Designing a nanobody against a BrnT family toxin

At the very end of our target's chain sits a phenylalanine, and in the starting model several nanobody residues gather around it. The target is a bacterial toxin of the BrnT family, and the sequence here may be just one domain of it. All the structures are computed, so every effect on binding is a prediction rather than a measurement.

Here is the target: MIPGFEWNEEKARTNLKKHGVSFTEAATVFDDPYSLIMDDPKHSFGEARFIILGYSAVNRLLLVVHCDRGATILIVSARGATPFERRYYERGF

And here is the starting nanobody: QVQLVESGGGVVQPGRSLRLSCAASGSTFGILNIGWYRQAPGKQRELVASIIPFNGSTNYADSVKGRFTISRDNSKNTMYLQMNSLKPEDTAVYYCYAEQQASSSRGYYDTTDYWGQGTQVTVSS

Predicted structure:
């Protein structure tokens, strides 16, 4: 657990096995000044979800799904960017 | 910041087609939404069509669904609006529009709206 972030530990283990990305690494994307934040349109109930696309501290371009909990950020999932998402990141559209 | 330039407007008869182009230049990083608005004389500016570049989702005003198609050519930094079966009520100035994200901090971000100067479309018999 990193200060300013929270997550479910079972989800973190599952995510690491499935995507090869720890939530500890995912949290570092939020320090990237060139990260892009977007609404996650798949979730319209209850707590709003967002997507951040940016580089981790180990220089991987990641997509991280998260929620704003005020004082903390809830990390929901994290994965490497697809080639399409990388092209969007690099070109803008 | 992005700069947007429209072209392709003109005067056409009802039932005909036009294709509008919007060339994007300058910094295109962080464009979250891009599309077309129009404003007829004496009316509010209204959304016509838009694309979310991240995933390619499109949105259309009900009045243009089935007649207009928004598309983009990534190799040319250009967005298009194909307008078929034009009607007199489509007469308006058409504006290219982009929403572009500024730098973020800890999951918070601001956006800025950018507009082209507009291109006139007139549909009259």
């Amino acid at each position: 657990m990193i200060p300013g972030f929270e997550w479910n530990e079972e989800k973190a283990r599952t995510n690491l096995k499935k995507h090869g990305v720890s939530f500890t690494e995912a949290a570092t994307v939020f320090d990237d000044p060139y990260s892009l934040i977007m609404d996650d349109p798949k979730h319209s109930f209850g707590e709003a979800r967002f997507i951040i696309l940016g580089y981790s501290a180990v220089n991987r371009l990641l997509l991280v799904v998260h929620c704003d909990r005020g004082a903390t950020i809830l990390i929901v999932s994290a994965r490497g960017a697809t080639p399409f998402e990388r092209r969007y990141y690099e070109r803008g559209f | 910041q992005v700069q947007l330039v429209e072209s392709g407007g003109g005067v056409v008869q009802p039932g005909r087609s036009l294709r509008l182009s919007c060339a994007a230049s300058g910094s295109t990083f962080g464009i979250l939404n891009i599309g077309w608005y129009r404003q007829a004389p004496g009316k509010q500016r209204e959304l016509v069509a838009s694309i979310i570049p991240f995933n390619g989702s499109t949105n259309y005003a009900d009045s243009v669904k089935g007649r207009f198609t928004i598309s983009r050519d990534n190799s040319k930094n250009t967005m298009y609006l194909q307008m078929n079966s034009l009607k007199p009520e489509d007469t308006a100035v058409y504006y290219c529009y982009a929403e572009q994200q500024a730098s973020s901090s800890r999951g918070y971000y601001d956006t800025t709206d950018y507009w082209g100067q507009g291109t006139q479309v007139t549909v009259s018999s």

Residues are numbered sequentially along each chain, not by an antibody scheme. Each trial makes one replacement in the running best, which is at first the starting nanobody, and only an improvement is carried forward.

We begin in CDR3 with G107Q, which is strongly disfavored by the calculation. The binder's Gly107 just grazes the target's Phe30 and Ile37, and with glutamine the nanobody can no longer be placed reliably. There may be too little room for a side chain, or the loop may need a backbone shape that glycine adopts more easily.

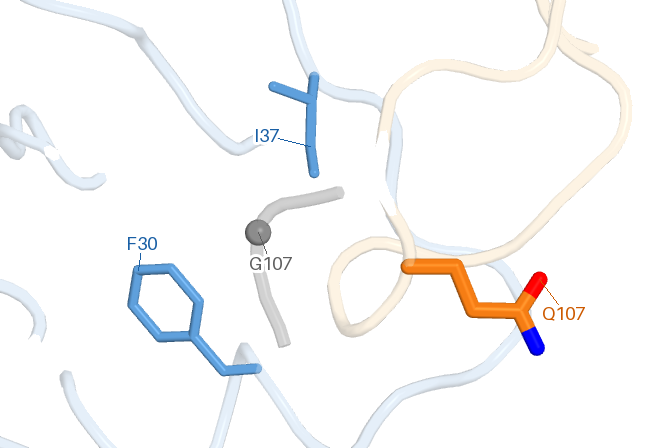
G107Q is laid onto the earlier pose, with the old residue in gray, the new one in orange, and target Phe30 and Ile37 in blue. In every panel, a dashed line is a polar contact in that particular model; the description keeps to bonds found in a majority of the models.

Next comes T28I in CDR1, and it is inferior by the score. The binder's Thr28 hydrogen-bonds to the backbone of target Arg91 and rests against that terminal phenylalanine, Phe93. Isoleucine only brushes this stretch. Both side chains branch near the backbone, but only threonine has a hydroxyl, so the lost hydrogen bond is the likely cost.

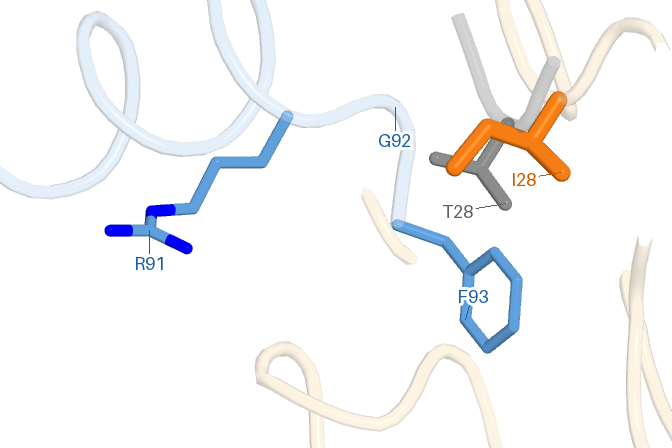
T28I is shown beside target Arg91, Gly92 and Phe93.

In CDR2, the replacement P53I is disfavored by the calculation. The binder's Pro53 lies against target Tyr88 and Phe93, whereas the isoleucine variant finds no dependable binding position. Proline sits well on aromatic rings and also restrains its own loop, and either property could matter here.

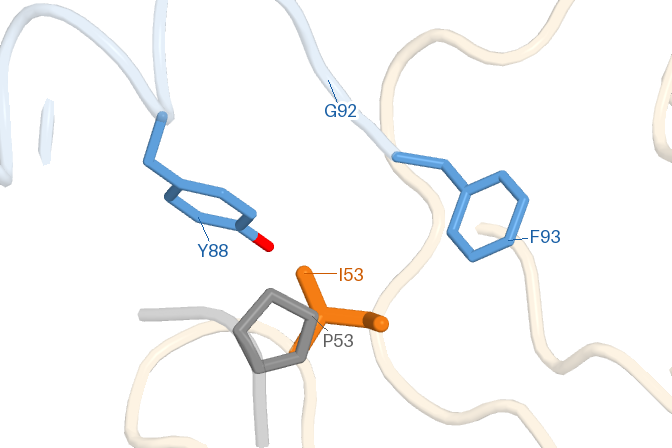
P53I appears with target Tyr88, Gly92 and Phe93.

One residue along we have F54N, which is far inferior by the score. The binder's Phe54 nestles among target Met38, Ile51, Leu63, Glu85 and Tyr88, a largely hydrophobic pocket. With asparagine, the modeled complex becomes uncertain. A small polar amide is presumably a poor substitute for a ring that covers so much nonpolar surface.

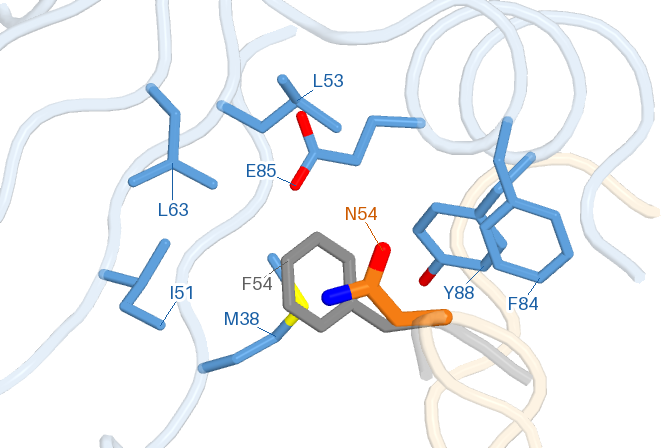
F54N is laid onto the earlier pose among target residues including Met38, Ile51, Leu63, Glu85 and Tyr88.

Back in CDR3, Y109F comes out about level by the score, so tyrosine stays. Either ring lies against target Ile37, which suggests that the hydroxyl of the binder's Tyr109 adds little. Elsewhere, binder Thr28 loses its packing against target Phe93, with no evident penalty.

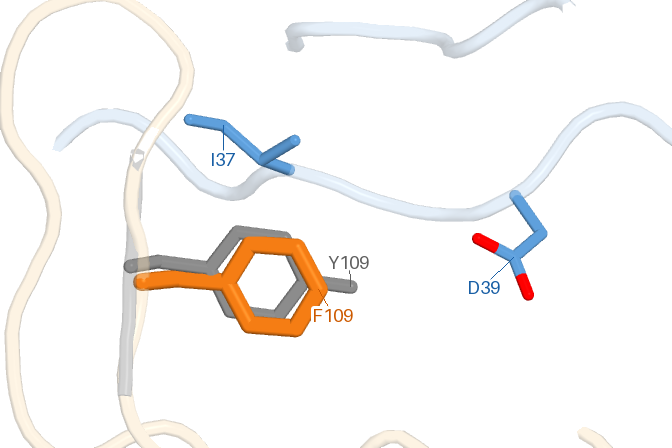
Y109F is shown with target Ile37 and Asp39.

At the same position, Y109D is heavily disfavored by the calculation. The ring that covered target Ile37 is gone, and no convincing arrangement of the two proteins emerges. Aspartate is short and charged, probably a bad partner for a hydrophobic side chain, and the nearby target Asp39 may repel it as well.

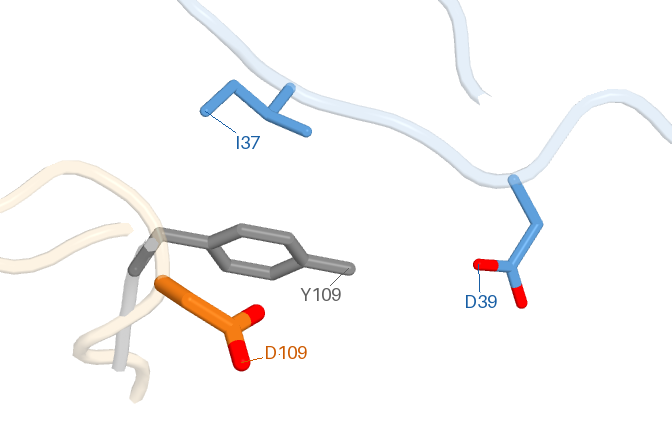
Y109D is laid onto the earlier pose beside target Ile37 and Asp39.

What about Y109W? The calculation has no real preference, and again we keep tyrosine. Tryptophan leans on target Phe50 where tyrosine leaned on Ile37. Taken together, these replacements suggest that an aromatic ring matters here more than which ring it is.

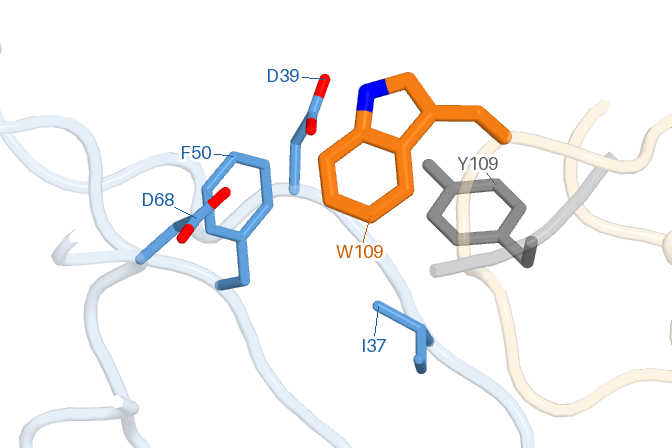
Y109W appears with target Ile37, Asp39, Phe50 and Asp68.

Now we turn to G30W in CDR1, which proves far inferior by the score. The binder's Gly30 makes only glancing contact with target Leu36, Tyr88 and Gly92, and the tryptophan variant cannot be docked with confidence. Light contact need not mean spare room, since a glycine may be what lets a loop come close.

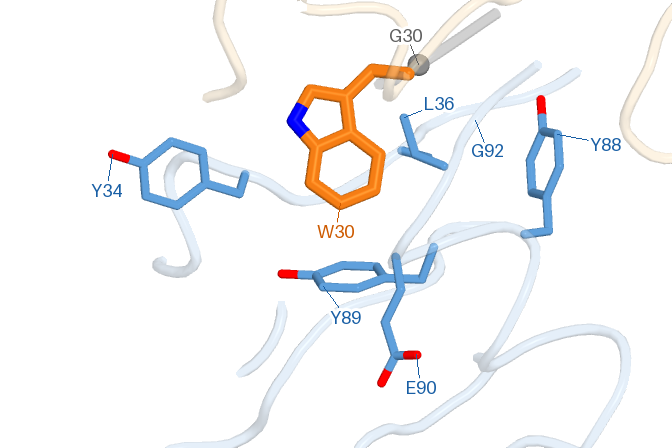
G30W is shown among target residues including Tyr34, Leu36, Tyr88 and Gly92.

The next trial, Q101S in CDR3, is disfavored by the calculation. The binder's Gln101 hydrogen-bonds to the backbone of target Ser35 and Ile37 while lying against Leu36. With serine, the placement of the nanobody is in doubt. Serine is polar too, but it is probably too short to reach those backbone groups.

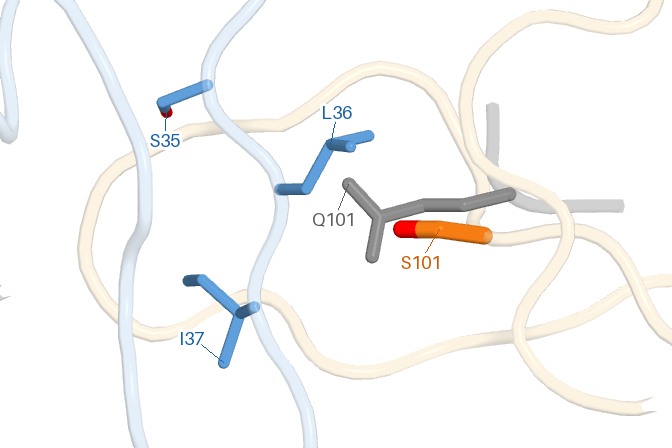
Q101S appears beside target Ser35, Leu36 and Ile37.

Further along that loop, R106S is inferior by the score. The binder's Arg106 rests on target Phe5 and forms a salt bridge with Asp31. The serine variant binds in a different modeled orientation, where the new residue merely skims target Lys42. Losing arginine's reach and charge may be responsible, though the shift makes it hard to blame any one contact.

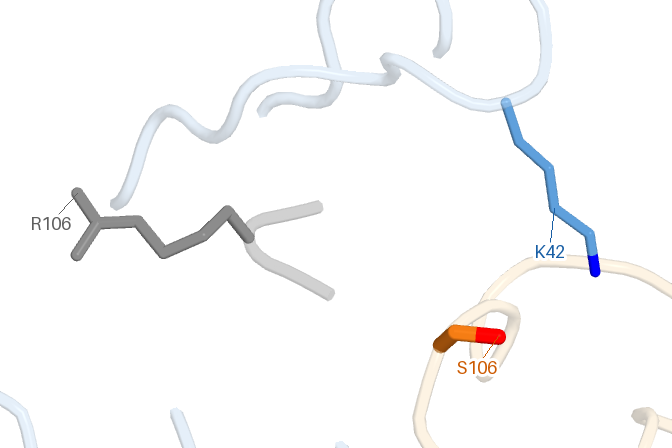
R106S is shown near target Lys42, with the old binder laid onto the new pose.

In CDR1, F29R is favored by the calculation and becomes the running best. The binder's Phe29 lay against target Tyr34, Leu36 and Tyr89. Arginine keeps the Leu36 contact and hydrogen-bonds to the backbone of both tyrosines. Its long stem offers nonpolar surface while its tip can donate to backbone carbonyls. That combination seems to outweigh the loss of the ring and of the packing of binder Thr28 and Pro53 against target Phe93.

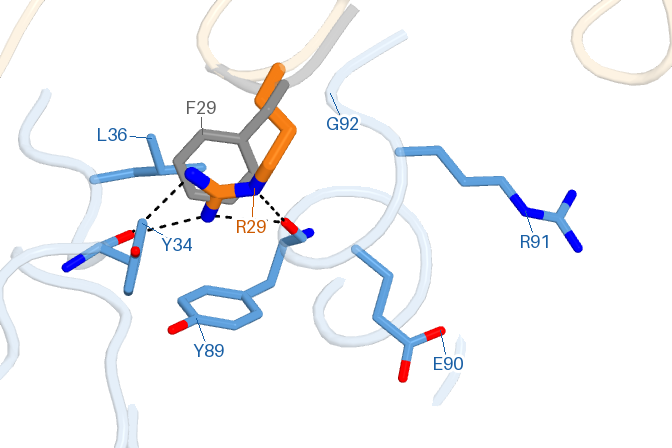
F29R appears among target residues including Tyr34, Leu36 and Tyr89.

With Arg29 now in the binder, R106K in CDR3 is essentially tied by the score and is not kept. In this background, binder Arg106 touches target Phe5 without the salt bridge, whereas lysine pairs with target Asp31. Two long, positively charged side chains apparently do comparable jobs through different contacts.

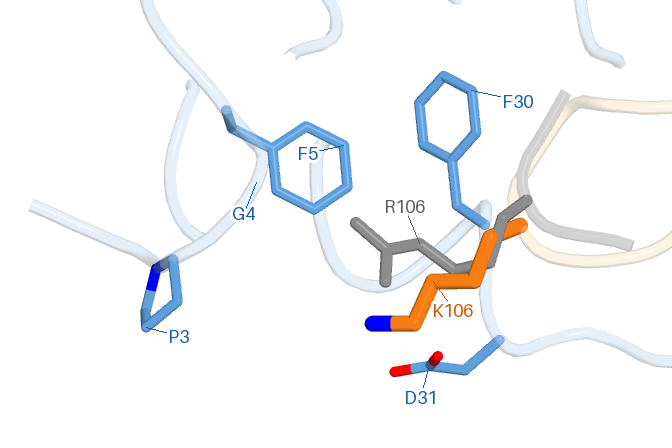
R106K is shown with target Pro3, Gly4, Phe5, Phe30 and Asp31.

Then comes G30H in CDR1, and the calculation strongly disfavors it. Glycine's light touch on target Leu36, Tyr88 and Gly92 gives way to a complex with no trustworthy geometry. Histidine is smaller and more polar than tryptophan, but it may still crowd the site or distort the loop.

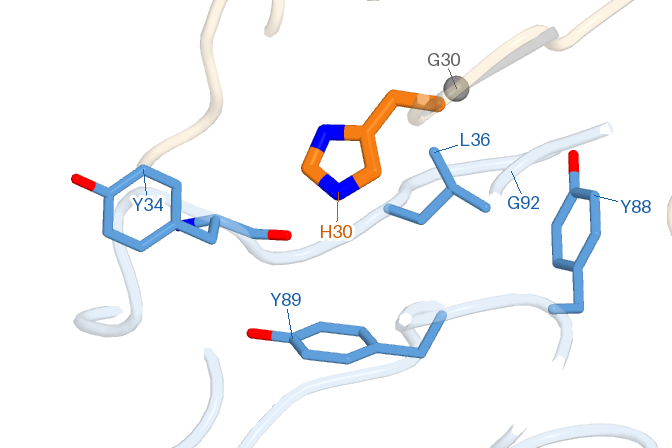
G30H appears with target Tyr34, Leu36, Tyr88, Tyr89 and Gly92.

Nearby, L32M is neither favored nor disfavored, so leucine stays. The binder's Leu32 is only just in contact with target Ile37, Met38 and Tyr88. The more flexible methionine settles against Met38, but that closer contact brings no clear predicted gain.

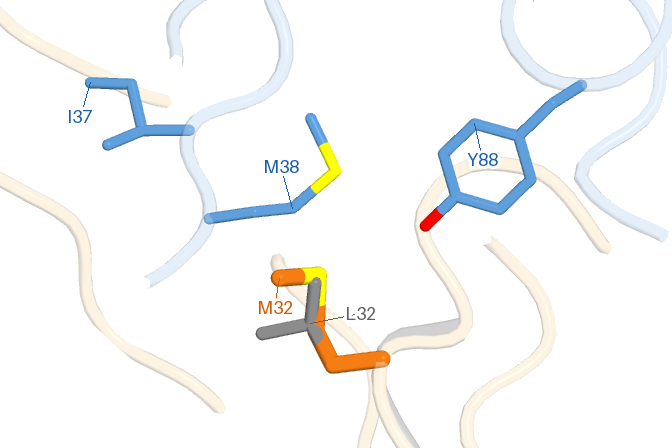
L32M is shown beside target Ile37, Met38 and Tyr88.

Returning to CDR3, we find Q101I inferior by the score. In the running best, Gln101 lies against target Leu36 and hydrogen-bonds to the backbone of Ile37, while isoleucine only grazes Ile37. New packing appears elsewhere, with binder Leu32 and Tyr109 on target Met38 and binder Arg106 on target Ile73, yet it does not compensate. Together with the serine result, this suggests that the position needs both length and a polar tip.

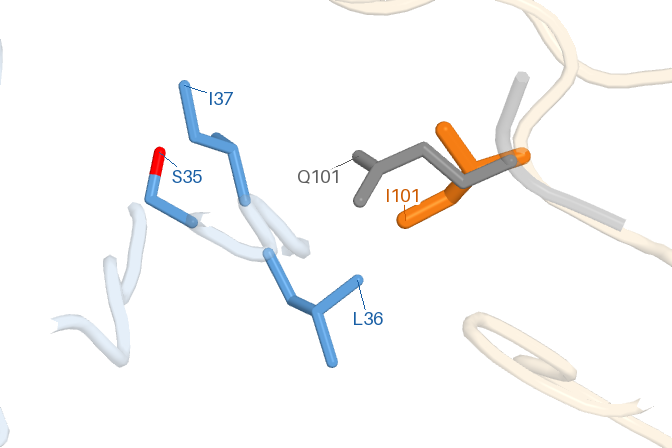
Q101I appears with target Ser35, Leu36 and Ile37.

G30W now comes up again, this time next to the binder's Arg29, and it is heavily disfavored by the calculation. Where glycine hardly touched the target, tryptophan presses against Tyr34 and Leu36 and hydrogen-bonds to the Tyr34 backbone. Binder Gln101 also regains its bond to target Ser35. But binder Thr28 loses its bond to target Arg91, and binder Arg29 loses both its bond to Tyr34 and its contact with Leu36. The large ring seems to win its contacts by displacing its neighbors.

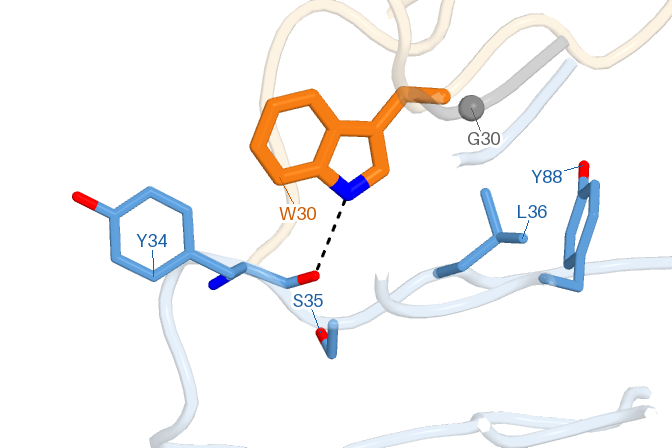
G30W is shown with target Tyr34, Ser35, Leu36 and Tyr88.

Over in CDR2, N55F is superior by the score and joins F29R in the running best. The binder's Asn55 scarcely reached target Pro41, whereas phenylalanine lies against both Pro41 and Ile51. The ring plausibly extends the hydrophobic contact made by its neighbor, Phe54. In addition, binder Pro53 returns to target Phe93, and binder Gln101 gains packing against target Ile37.

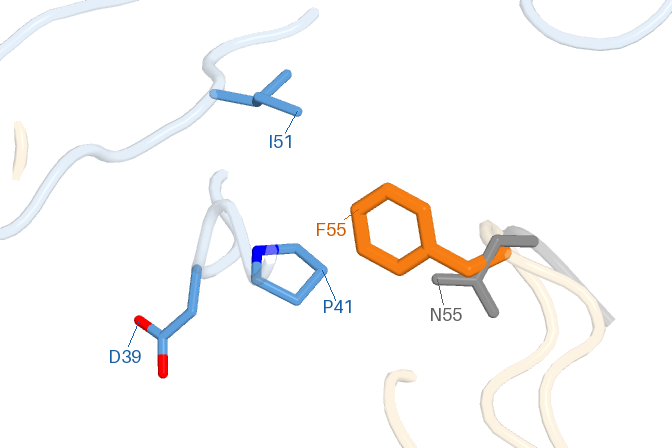
N55F appears beside target Asp39, Pro41 and Ile51.

On that design, R106T in CDR3 is disfavored by the calculation. Here the binder's Arg106 only brushes target Pro3, Gly4, Phe5, Phe30 and Ile73, and threonine makes no consistent contact at all. Those faint contacts explain little by themselves. However, binder Ser104 also loses its hydrogen bond to target Ser35 and its packing against Ile37, so the long side chain may help hold the loop in position.

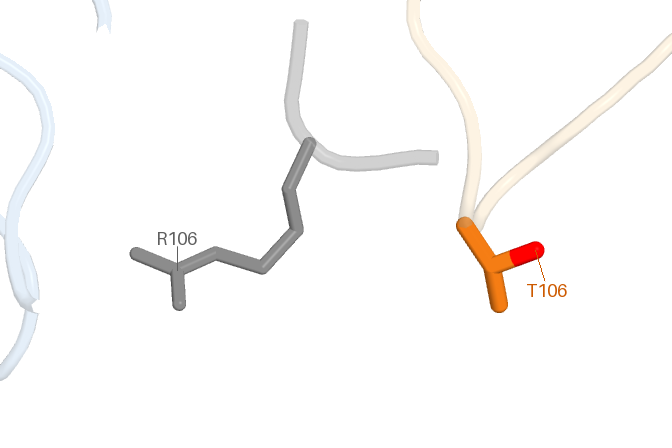
R106T is shown with the old binder laid onto the new pose and no target residue close enough to draw.

The best design overall is therefore F29R+N55F. It is far superior to the starting nanobody by the score, although its predicted interface carries only moderate confidence.

Here is its sequence: QVQLVESGGGVVQPGRSLRLSCAASGSTRGILNIGWYRQAPGKQRELVASIIPFFGSTNYADSVKGRFTISRDNSKNTMYLQMNSLKPEDTAVYYCYAEQQASSSRGYYDTTDYWGQGTQVTVSS

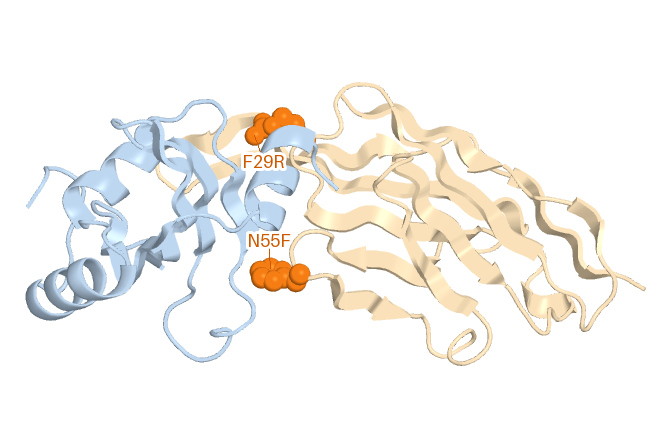
The whole final complex shows the target in pale blue and the binder in pale orange, with the F29R+N55F side chains as orange spheres.

So what does this target want from a binder? In CDR2, the predictions favor neighboring aromatic rings, with Phe54 among target Met38, Leu63, Glu85 and Tyr88, and Phe55 against target Pro41 and Ile51. They also favor keeping binder Pro53 against the target's terminal Phe93. Binder Ala24, Ile31, Ile34, Asn74 and Asn77 contact that same residue, though no trial tests them.

Where the target offers its backbone, the predictions favor side chains that can hydrogen-bond to it. Binder Thr28 reaches target Arg91, binder Arg29 reaches target Tyr34 and Tyr89, and binder Gln101 reaches target Ile37. Elsewhere in CDR3, they favor an aromatic ring at position 109 and a long, positively charged side chain at 106, with some freedom of choice at each.

What the predictions advise against is bulk in place of the binder's Gly30 or Gly107, small polar or charged residues in place of the rings at 54 and 109, short side chains at 101 and 106, and purely hydrophobic ones at 28 and 101, where a polar group meets the target's backbone.